# An antibody Fv at the surface of a Nonlabens acetyltransferase

The starting design is an antibody Fv that rests loops from both VH and VL on its target, an acetyltransferase from Nonlabens. All structures and changes in binding described here are computed, not measured.

Target: MKRKDLEQQYKELGNQLPMQYPDLNFKNHCYWRIALDQAVGDQWNRHISSPAYKNLSDQQLEDVVSHLKSYQQDEKLLDQHNRDSLKWRGKL

Starting design: VH: EVKLVESGGGLVKPGGSLKLSCAASGFDLDQDENSWVRQTADKRLEWVASIDENLQIDYSGSVKGRFTISRDIARNILYLQMSSLRSEDTAMYYCAREDEDIGAFTHWGQGTLVTVSS VL: DVVVTQTPLSLPVSLGDQASISCRSSEVNRRYRTDFDFEWYLQKPGQSPKLLIYKDDLKAPGVPDRFSGSGSGTDFTLKISRVEAEDLGVYYCFDDFHRPTKFGGGTKLEIK

Predicted starting complex, target first:
């Protein structure tokens, strides 16, 4: 199923989310950062080589896609996960 | 290995037209945002135009209505069609790839020189 | 349009000095707690620009630890803790948050 379908969903969701929340002024990579950091529990760049979607474990990619889907339905969760991401990156 | 190679620069008179090409290898143009950035003789950099993976296109105000960014996915080439050229368009034109994970210009070509002079 | 003011225009140094370059965006590079989409590039003589720092403080792959970025709202700083010969060139900041996106005017890092 799973890997190629998940990679496709990863890309589609990251590209769709900016259009859903135009007032945030986030680009696609901002949503990927937020979801990737959450799946890793730290800034993802310390653990995963770029491009991230090719180098995540299957479980990590499932977690990232699940987070991105949740952001479509739950802006409060998006906000909390962004705060987590910024905290791990020393920006909060 | 990611590579970007610009071509199509040259000397053109004011009011003229020129089409720049950027041949990309090592990645697919439709997966990333790709841009043209120019550098004038005084070494100032100016973003010119971008096309993203959703086909959203933006232009700087200085070129809007005169320049058109486009791409050929089958050949993996980014284009800049320049029309109504002015002397202030004289610059080295770079194409630049914005890596989706980084969101910044991670790869640049070597540039192609456009000179607009009467 | 946002105005990005970069200072200084020329920064003469001795090798081993600390160097500091500042950029100011005329509008806040943050709305509601987003990333700081602010970048730094180095252009060495005869070369294309190369990414040094993105999201105000993350080093691009291969960038030495002596480079660091920081920023707050409208003000962004690049620091080099100990300048080496290969660090010489022109540094550009880039406001990738506002539309249209804008480069700073550049800072030439050169030997005294």
């Amino acid at each position: 199923m799973k890997r190629k379908d998940l990679e496709q969903q990863y890309k589609e969701l990251g590209n769709q989310l900016p259009m859903q929340y135009p007032d945030l002024n986030f680009k696609n990579h901002c949503y990927w950062r937020i979801a990737l950091d959450q799946a890793v529990g730290d800034q993802w760049n310390r653990h995963i080589s770029s491009p991230a979607y090719k180098n995540l474990s299957d479980q990590q990619l499932e977690d990232v896609v699940s987070h991105l889907k949740s952001y479509q339905q739950d802006e409060k969760l998006l906000d909390q996960h962004n705060r987590d991401s910024l905290k791990w990156r020393g920006k909060l | 290995e990611v590579k970007l190679v610009e071509s199509g620069g040259g000397l053109v008179k004011p009011g003229g037209s020129l089409k720049l090409s950027c041949a990309a290898s090592g990645f697919d143009l439709d997966q990333d945002e790709n841009s043209w950035v120019r550098q004038t003789a005084d070494k100032r950099l100016e973003w010119v135009a971008s096309i993203d993976e959703n086909l959203q296109i933006d232009y700087s105000g200085s070129v809007k209505g005169r320049f058109t960014i486009s791409r050929d996915i089958a050949r993996n080439i980014l284009y800049l069609q320049m029309s109504s050229l002015r002397s202030e368009d004289t610059a080295m034109y770079y194409c630049a790839r914005e890596d989706e994970d980084i969101g910044a210009f991670t790869h640049w070509g070597q540039g192609t020189l456009v000179t607009v002079s009467s | 349009d946002v105005v990005v003011t970069q200072t200084p225009l020329s920064l003469p140094v001795s090798l081993g000095d600390q160097a500091s370059i500042s950029c100011r965006s005329s509008e806040v590079n943050r709305r509601y707690r987003t990333d700081f989409d602010f970048e730094w590039y180095l252009q060495k003589p005869g070369q294309s620009p190369k990414l040094l720092i993105y999201k105000d403080d993350l080093k691009a792959p291969g960038v030495p630890d002596r480079f660091s970025g920081s920023g707050s709202g409208t003000d962004f700083t690049l620091k080099i803790s100990r300048v080496e010969a290969e660090d010489l060139g022109v540094y550009y900041c880039f406001d990738d948050f506002h539309r249209p996106t804008k480069f700073g005017g550049g800072t030439k890092l050169e030997i005294k």

Numbering runs sequentially along each chain, not by an antibody scheme. Binder residues are marked VH or VL, and unmarked residues are the target's.

The VH loops meet Lys11, Asn15, Trp32 and the patch around Trp44 and Pro51. On the VL side, aspartates form salt bridges with Lys27, Arg33 and Lys91. Each mutant is built from and compared with the reference, the best design so far.

## CDR-L2 and the other edges of the site

What does VL D56N do, given that the aspartate forms a salt bridge with Lys91?

The mutant scores below the reference and is dropped. It cannot be placed reliably on the target. Asparagine keeps roughly the shape of aspartate without its charge, so the attraction to Lys91 probably matters.

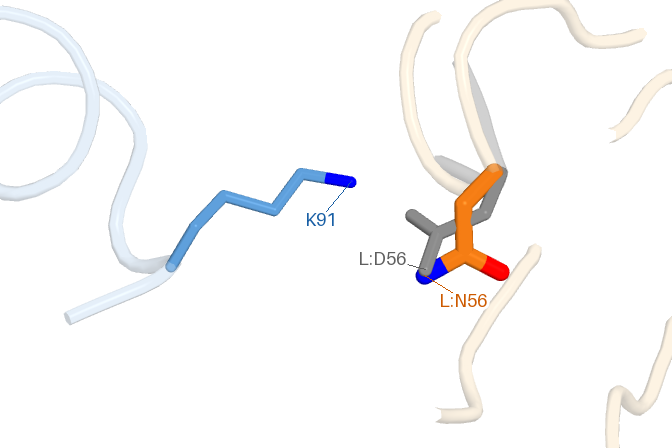
VL D56N is overlaid on the reference pose beside Lys91, with the old side chain gray, the new one orange and the target blue. Here and below, any dashes link polar atoms that lie close in one sampled model; the description keeps to bonds found in a majority of the models.

How does VL L58I+R99N fare, when the leucine grazes Gln43, Asn45 and Arg89 and the arginine lies near the like charge of Lys27?

The calculation disfavors it, and the reference stays. Relieving a repulsion might be expected to help, but without a dependable pose the contacts cannot explain the result or assign it to either replacement.

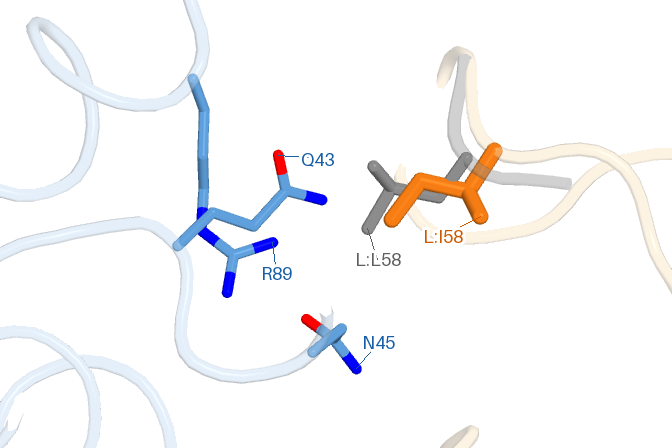
VL L58I is shown with Gln43, Asn45 and Arg89.

VH Gln31 hydrogen-bonds to Lys11, while VH Asn54 rests against Asn15 and hydrogen-bonds to its backbone. What follows from VH Q31E+N54G?

The pair is predicted to be neutral and is not kept. Both new residues only brush their former partners. Contacts gained elsewhere, including a salt bridge from VL Arg31 to Glu75, may offset the lost hydrogen bonds.

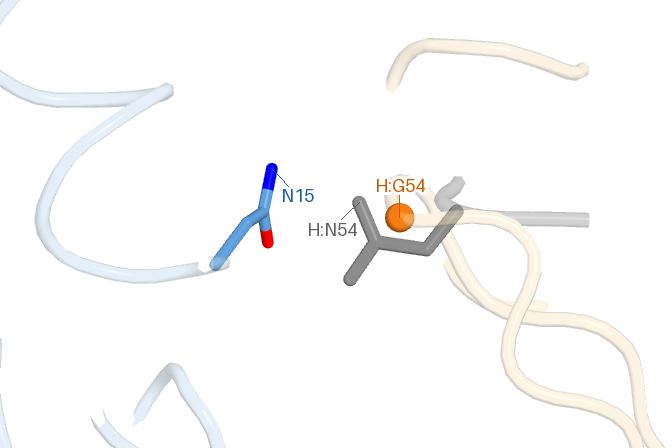
VH N54G is shown beside Asn15.

And what of VH Q31E + VL F97L, which replaces that same glutamine at Lys11 and a phenylalanine in faint contact with Asn25?

This mutant is inferior by the score and is set aside. No trustworthy pose emerges, so the cause stays unclear.

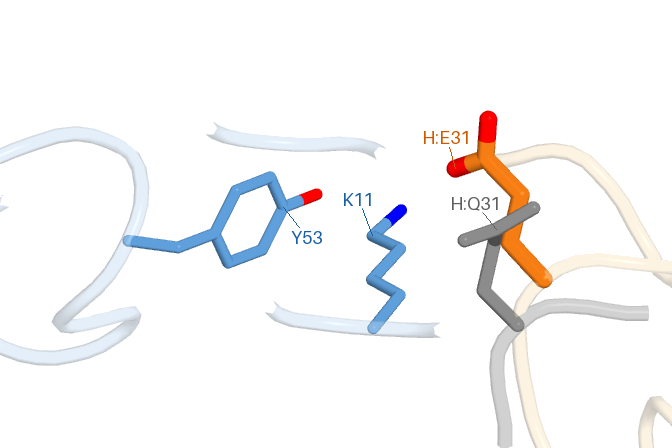
VH Q31E appears with Lys11 and Tyr53.

## CDR-H3 and the loops around it

What happens with VH N54G+D101E? The asparagine contacts Asn15, and the aspartate lies against Trp44 and Pro51 while hydrogen-bonding to the Ala52 backbone.

The calculation favors this mutant, which becomes the reference. VH Gly54 has no lasting contact. VH Glu101 keeps the aspartate's contacts and adds packing against Ala52 and a hydrogen bond to Ser50. Its extra methylene plausibly lets the carboxylate reach further into the patch, although neither replacement is tested alone.

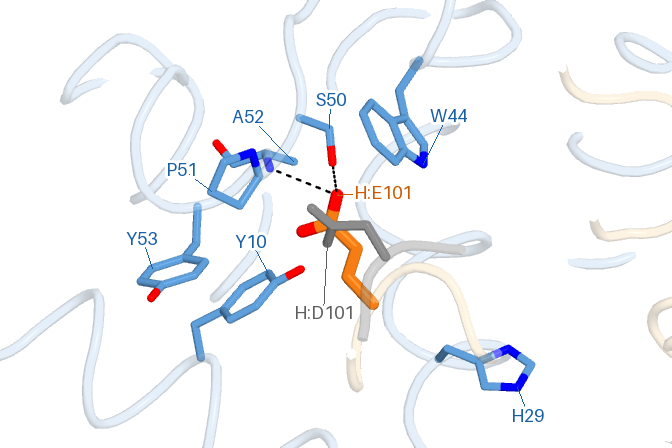
VH D101E is shown among target residues including Trp44, Ser50, Pro51 and Ala52.

VH Glu100 now pairs with Lys11 and leans on Trp32, while VL Arg33 pairs with Asp79 and hydrogen-bonds through its backbone to Asn82. How does VH E100T + VL R33I compare?

It scores below the reference and is discarded. Its placement is uncertain, but neither new side chain can form a salt bridge, and either loss could contribute.

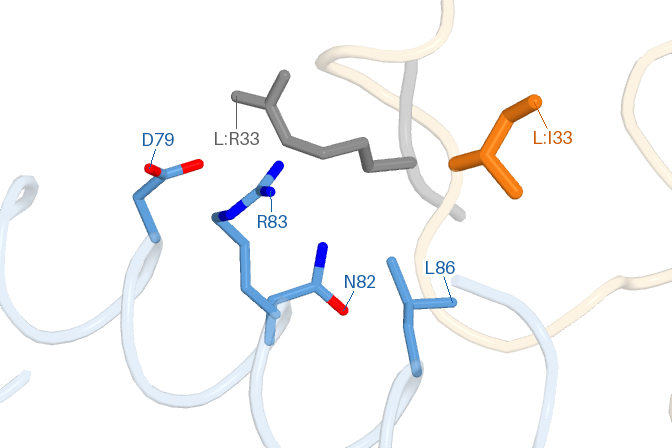
VL R33I appears with Asp79, Asn82, Arg83 and Leu86.

What is the effect of VH E98W+E101L, where the first glutamate just reaches Lys27 and the second engages Trp44, Ser50, Pro51 and Ala52?

It is predicted to be strongly deleterious and is not carried forward. There is no reliable pose to inspect. Leucine cannot make the carboxylate's hydrogen bonds, and tryptophan may crowd the loop, but the two effects cannot be separated.

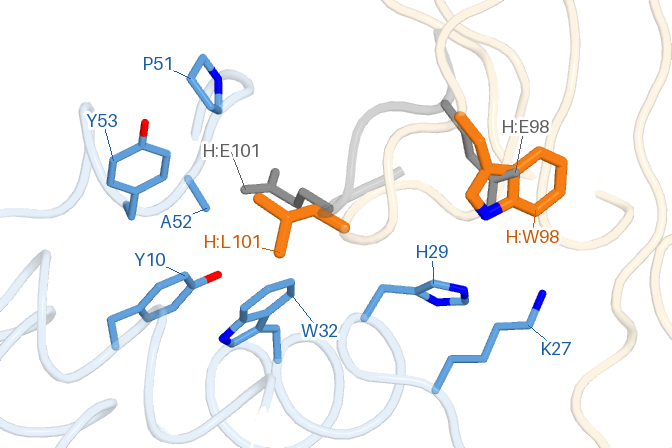
VH E98W+E101L is overlaid on the reference pose near Tyr10, Lys27, His29, Trp32, Pro51, Ala52 and Tyr53.

Where does VH E100K + VL T34Y land, with the glutamate contacting Lys11 and Trp32 and the threonine lying against Phe26?

The mutant is disfavored, so the reference holds. No convincing pose is found. A lysine facing Lys11 could turn attraction into repulsion, and the much larger tyrosine might also fit poorly.

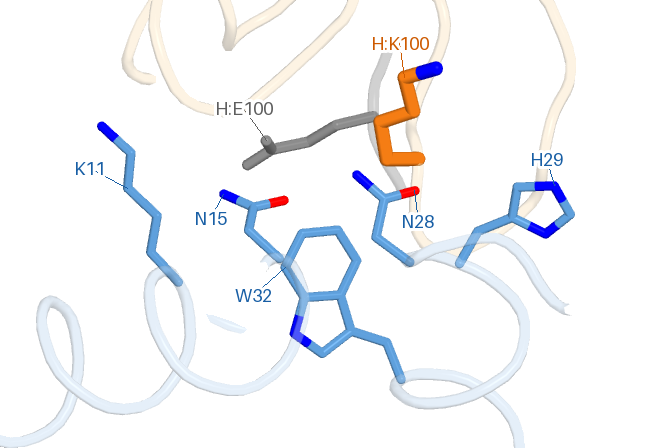
VH E100K is shown with Lys11, Asn15, Asn28, His29 and Trp32.

## The VL surface near Asn45 and His29

Does VL Y54I matter, when this framework tyrosine now only skims Asn45?

Yes, it is inferior by the score and is dropped, with no settled pose. So faint a contact hardly explains the loss. The aromatic ring may instead support the neighboring loops.

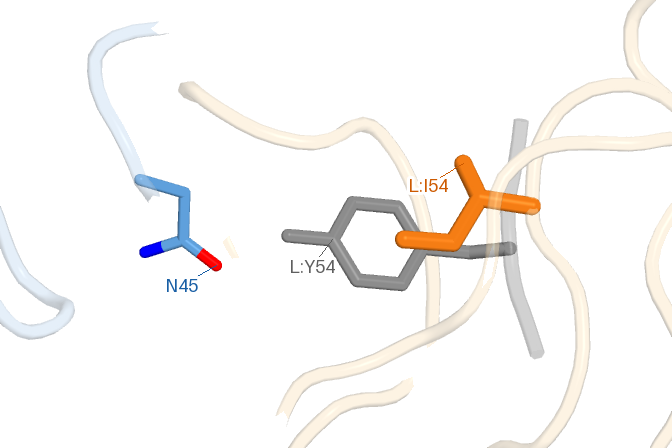
VL Y54I is shown beside Asn45.

VL Leu58 sits against Asn45 in the current reference. What comes of VL L58K?

It scores far below the reference and is rejected. The complex cannot be modelled with confidence. Lysine may give up the leucine's packing while bringing positive charge near Arg89. The earlier mutant containing isoleucine here would also fit a need for leucine's shape, though it carries a second replacement.

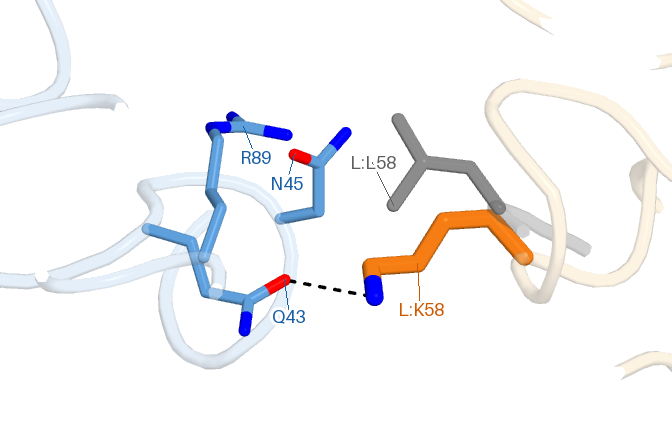
VL L58K appears with Gln43, Asn45 and Arg89.

What about VL R31D+K55V? The arginine has no persistent contact, and the lysine packs and hydrogen-bonds with His29 while lying near the like charge of Arg33.

The pair is predicted to be deleterious, leaving the reference unchanged. VL Asp31 finds no steady partner. VL Val55 touches Arg33 and hydrogen-bonds through its backbone to Lys91, but leaves His29, and VH Glu101 loses Trp44 and Ser50 while gaining other hydrogen bonds. These losses may outweigh any relief from repulsion.

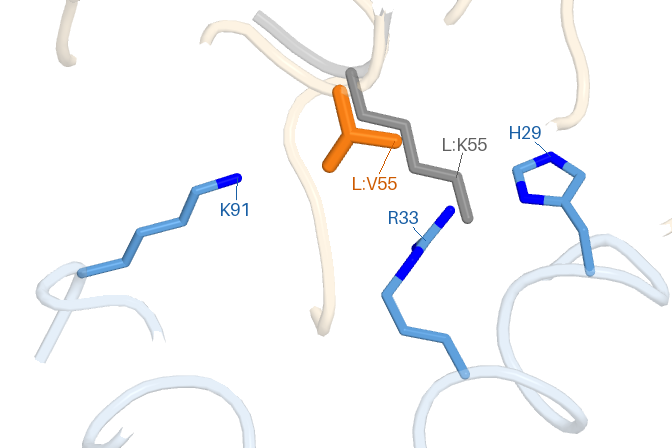
VL K55V is shown with His29, Arg33 and Lys91.

## The aromatic patch around Trp32

How does VH E100L fare, replacing the glutamate that forms a salt bridge with Lys11 and rests on Trp32?

It scores above the reference and takes its place. VH Leu100 nestles against Tyr10, Lys11, Trp32 and Tyr53. Three aromatic rings and the hydrocarbon stem of a lysine offer a largely nonpolar surface, so covering it is probably worth more than the salt bridge. This also fits the earlier mutants, since threonine is small and polar and lysine is charged.

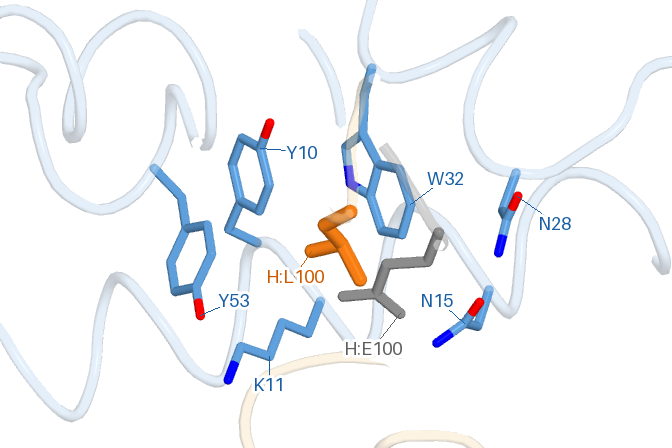
VH E100L is shown among target residues including Tyr10, Lys11, Trp32 and Tyr53.

## CDR-L1, CDR-L2 and the VH loops

VH Asp99 now hydrogen-bonds to Ser50 and touches Pro51. VL Arg31 hydrogen-bonds to the Asn25 backbone and lies against Asn25 and the like-charged Lys27. What does VH D99T + VL R31E bring?

The calculation disfavors it, and it is not kept. VH Thr99 merely grazes Ser50, and VL Glu31 brushes Asp23 and Leu24 instead of pairing with Lys27. Lost hydrogen bonds and packing at both sites are a likely cause.

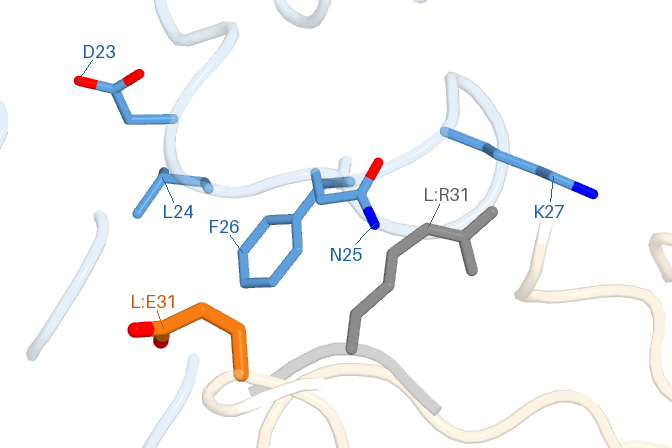
VL R31E appears beside the target stretch from Asp23 to Lys27.

How does VL R33E+D57Q compare? The arginine touches Leu86, hydrogen-bonds through its backbone to Asn82 and sits near Arg83, while the aspartate pairs with Lys91.

This mutant is inferior by the score, so the reference remains. VL Glu33 retains only the backbone bond, with no salt bridge to Arg83, and VL Gln57 scarcely reaches Arg89 and Lys91. The pair seems to surrender packing and a salt bridge for little in return.

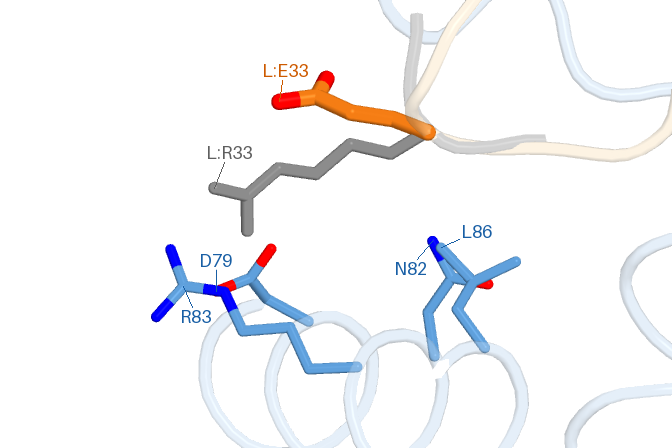
VL R33E is shown with Asp79, Asn82, Arg83 and Leu86.

What results from VL R31E+D57Y, which replaces the arginine at Asn25 and Lys27 and the aspartate paired with Lys91?

It scores below the reference and is set aside. VL Glu31 holds no steady contact, while VL Tyr57 lies against Gln43 and hydrogen-bonds to it and to Arg89. These new bonds apparently do not repay what the two positions lose.

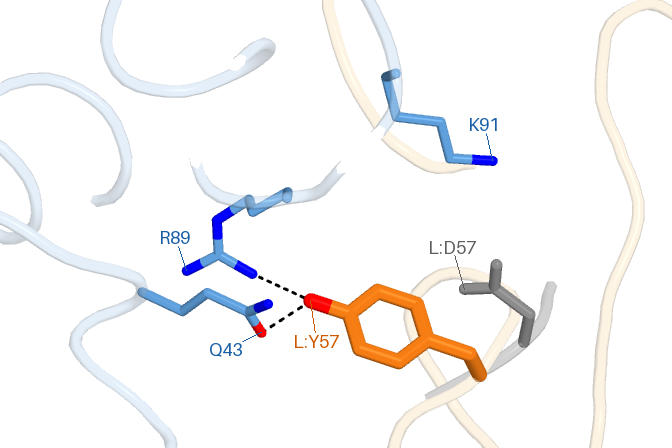
VL D57Y appears with Gln43, Arg89 and Lys91.

VH Glu53 hydrogen-bonds to Asn15, and VH Ile102 rests against Trp44 and Ser50. What does VH E53M+I102N do?

It is predicted to be beneficial and becomes the reference. VH Met53 lies against Lys11 and Trp32, while VH Asn102 keeps the Trp44 contact and hydrogen-bonds to Asn45 and Ser50. The pose shifts, bringing VL Arg31 into a salt bridge with Glu75 as VH Asp99 loses Ser50 and Pro51. More nonpolar cover on Trp32, the new hydrogen bonds and the shift could each contribute.

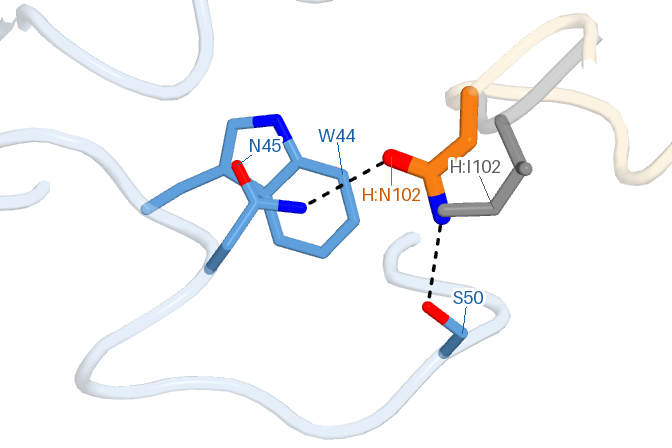
VH I102N is shown with Trp44, Asn45 and Ser50.

What happens with VL Y32R+D57S? The tyrosine now fits against Phe26, Asp79, Asn82, Arg83 and Leu86 and hydrogen-bonds to Asp79, whereas the aspartate has no stable contact.

The mutant is disfavored and is not adopted. VL Arg32 only skims Asp79, and VL Ser57 stays unengaged. Losing the ring's broad packing is a plausible reason, though the serine's share is unknown.

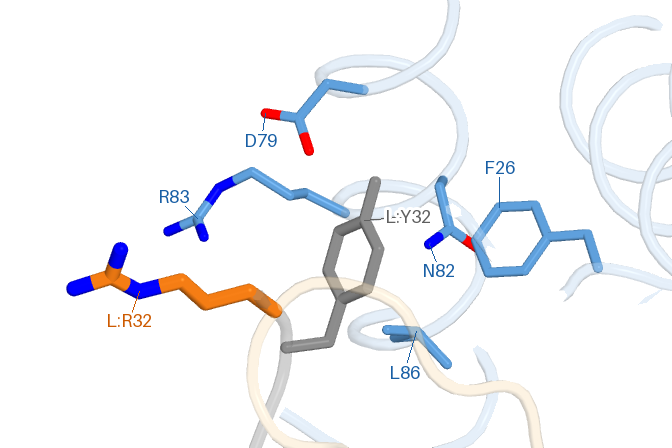
VL Y32R appears with Phe26, Asp79, Asn82, Arg83 and Leu86.

## The whole interface

The best design overall carries VH E53M+N54G+E100L+D101E+I102N with VL unchanged. It scores far above the starting design, and its interface is predicted with moderate confidence.

Final design: VH: EVKLVESGGGLVKPGGSLKLSCAASGFDLDQDENSWVRQTADKRLEWVASIDMGLQIDYSGSVKGRFTISRDIARNILYLQMSSLRSEDTAMYYCAREDLENGAFTHWGQGTLVTVSS VL: DVVVTQTPLSLPVSLGDQASISCRSSEVNRRYRTDFDFEWYLQKPGQSPKLLIYKDDLKAPGVPDRFSGSGSGTDFTLKISRVEAEDLGVYYCFDDFHRPTKFGGGTKLEIK

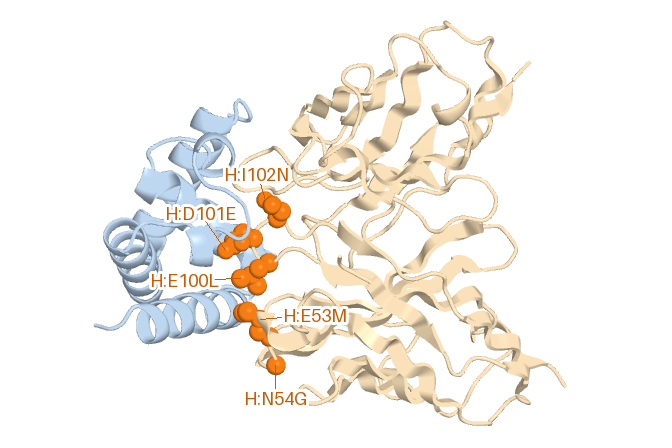
The final complex shows the target in pale blue and the binder in pale orange, with side chains that differ from the start as orange spheres.

What does this target want from a binder?

Around Trp32, the predictions favor sizeable nonpolar side chains. Leucine at VH 100 is the clearest case because it is tested alone, and methionine at VH 53 fits the same pattern. Around Trp44 they favor polar side chains that both pack and hydrogen-bond: glutamate at VH 101, reaching Tyr10 and the backbones of Ala52 and Tyr53, and asparagine at VH 102, reaching Asn45 and Ser50. Support for these two comes from paired replacements.

On VL, the predictions favor keeping the negative charge at position 56 opposite Lys91, tyrosine at 54 and leucine at 58. The modelled interface also rests on the rings of VL Tyr32 and VL Phe36 near Leu86, on VL Lys55 at His29 and on VL Asp96 at Lys27.

The calculation argues against lysine at VL 58 and against exchanging the glutamates at VH 98 and 101 together for bulky nonpolar residues. It also gives no support for removing a positive VL residue merely because a like charge is nearby, since every mutant that includes such a replacement scores below its reference.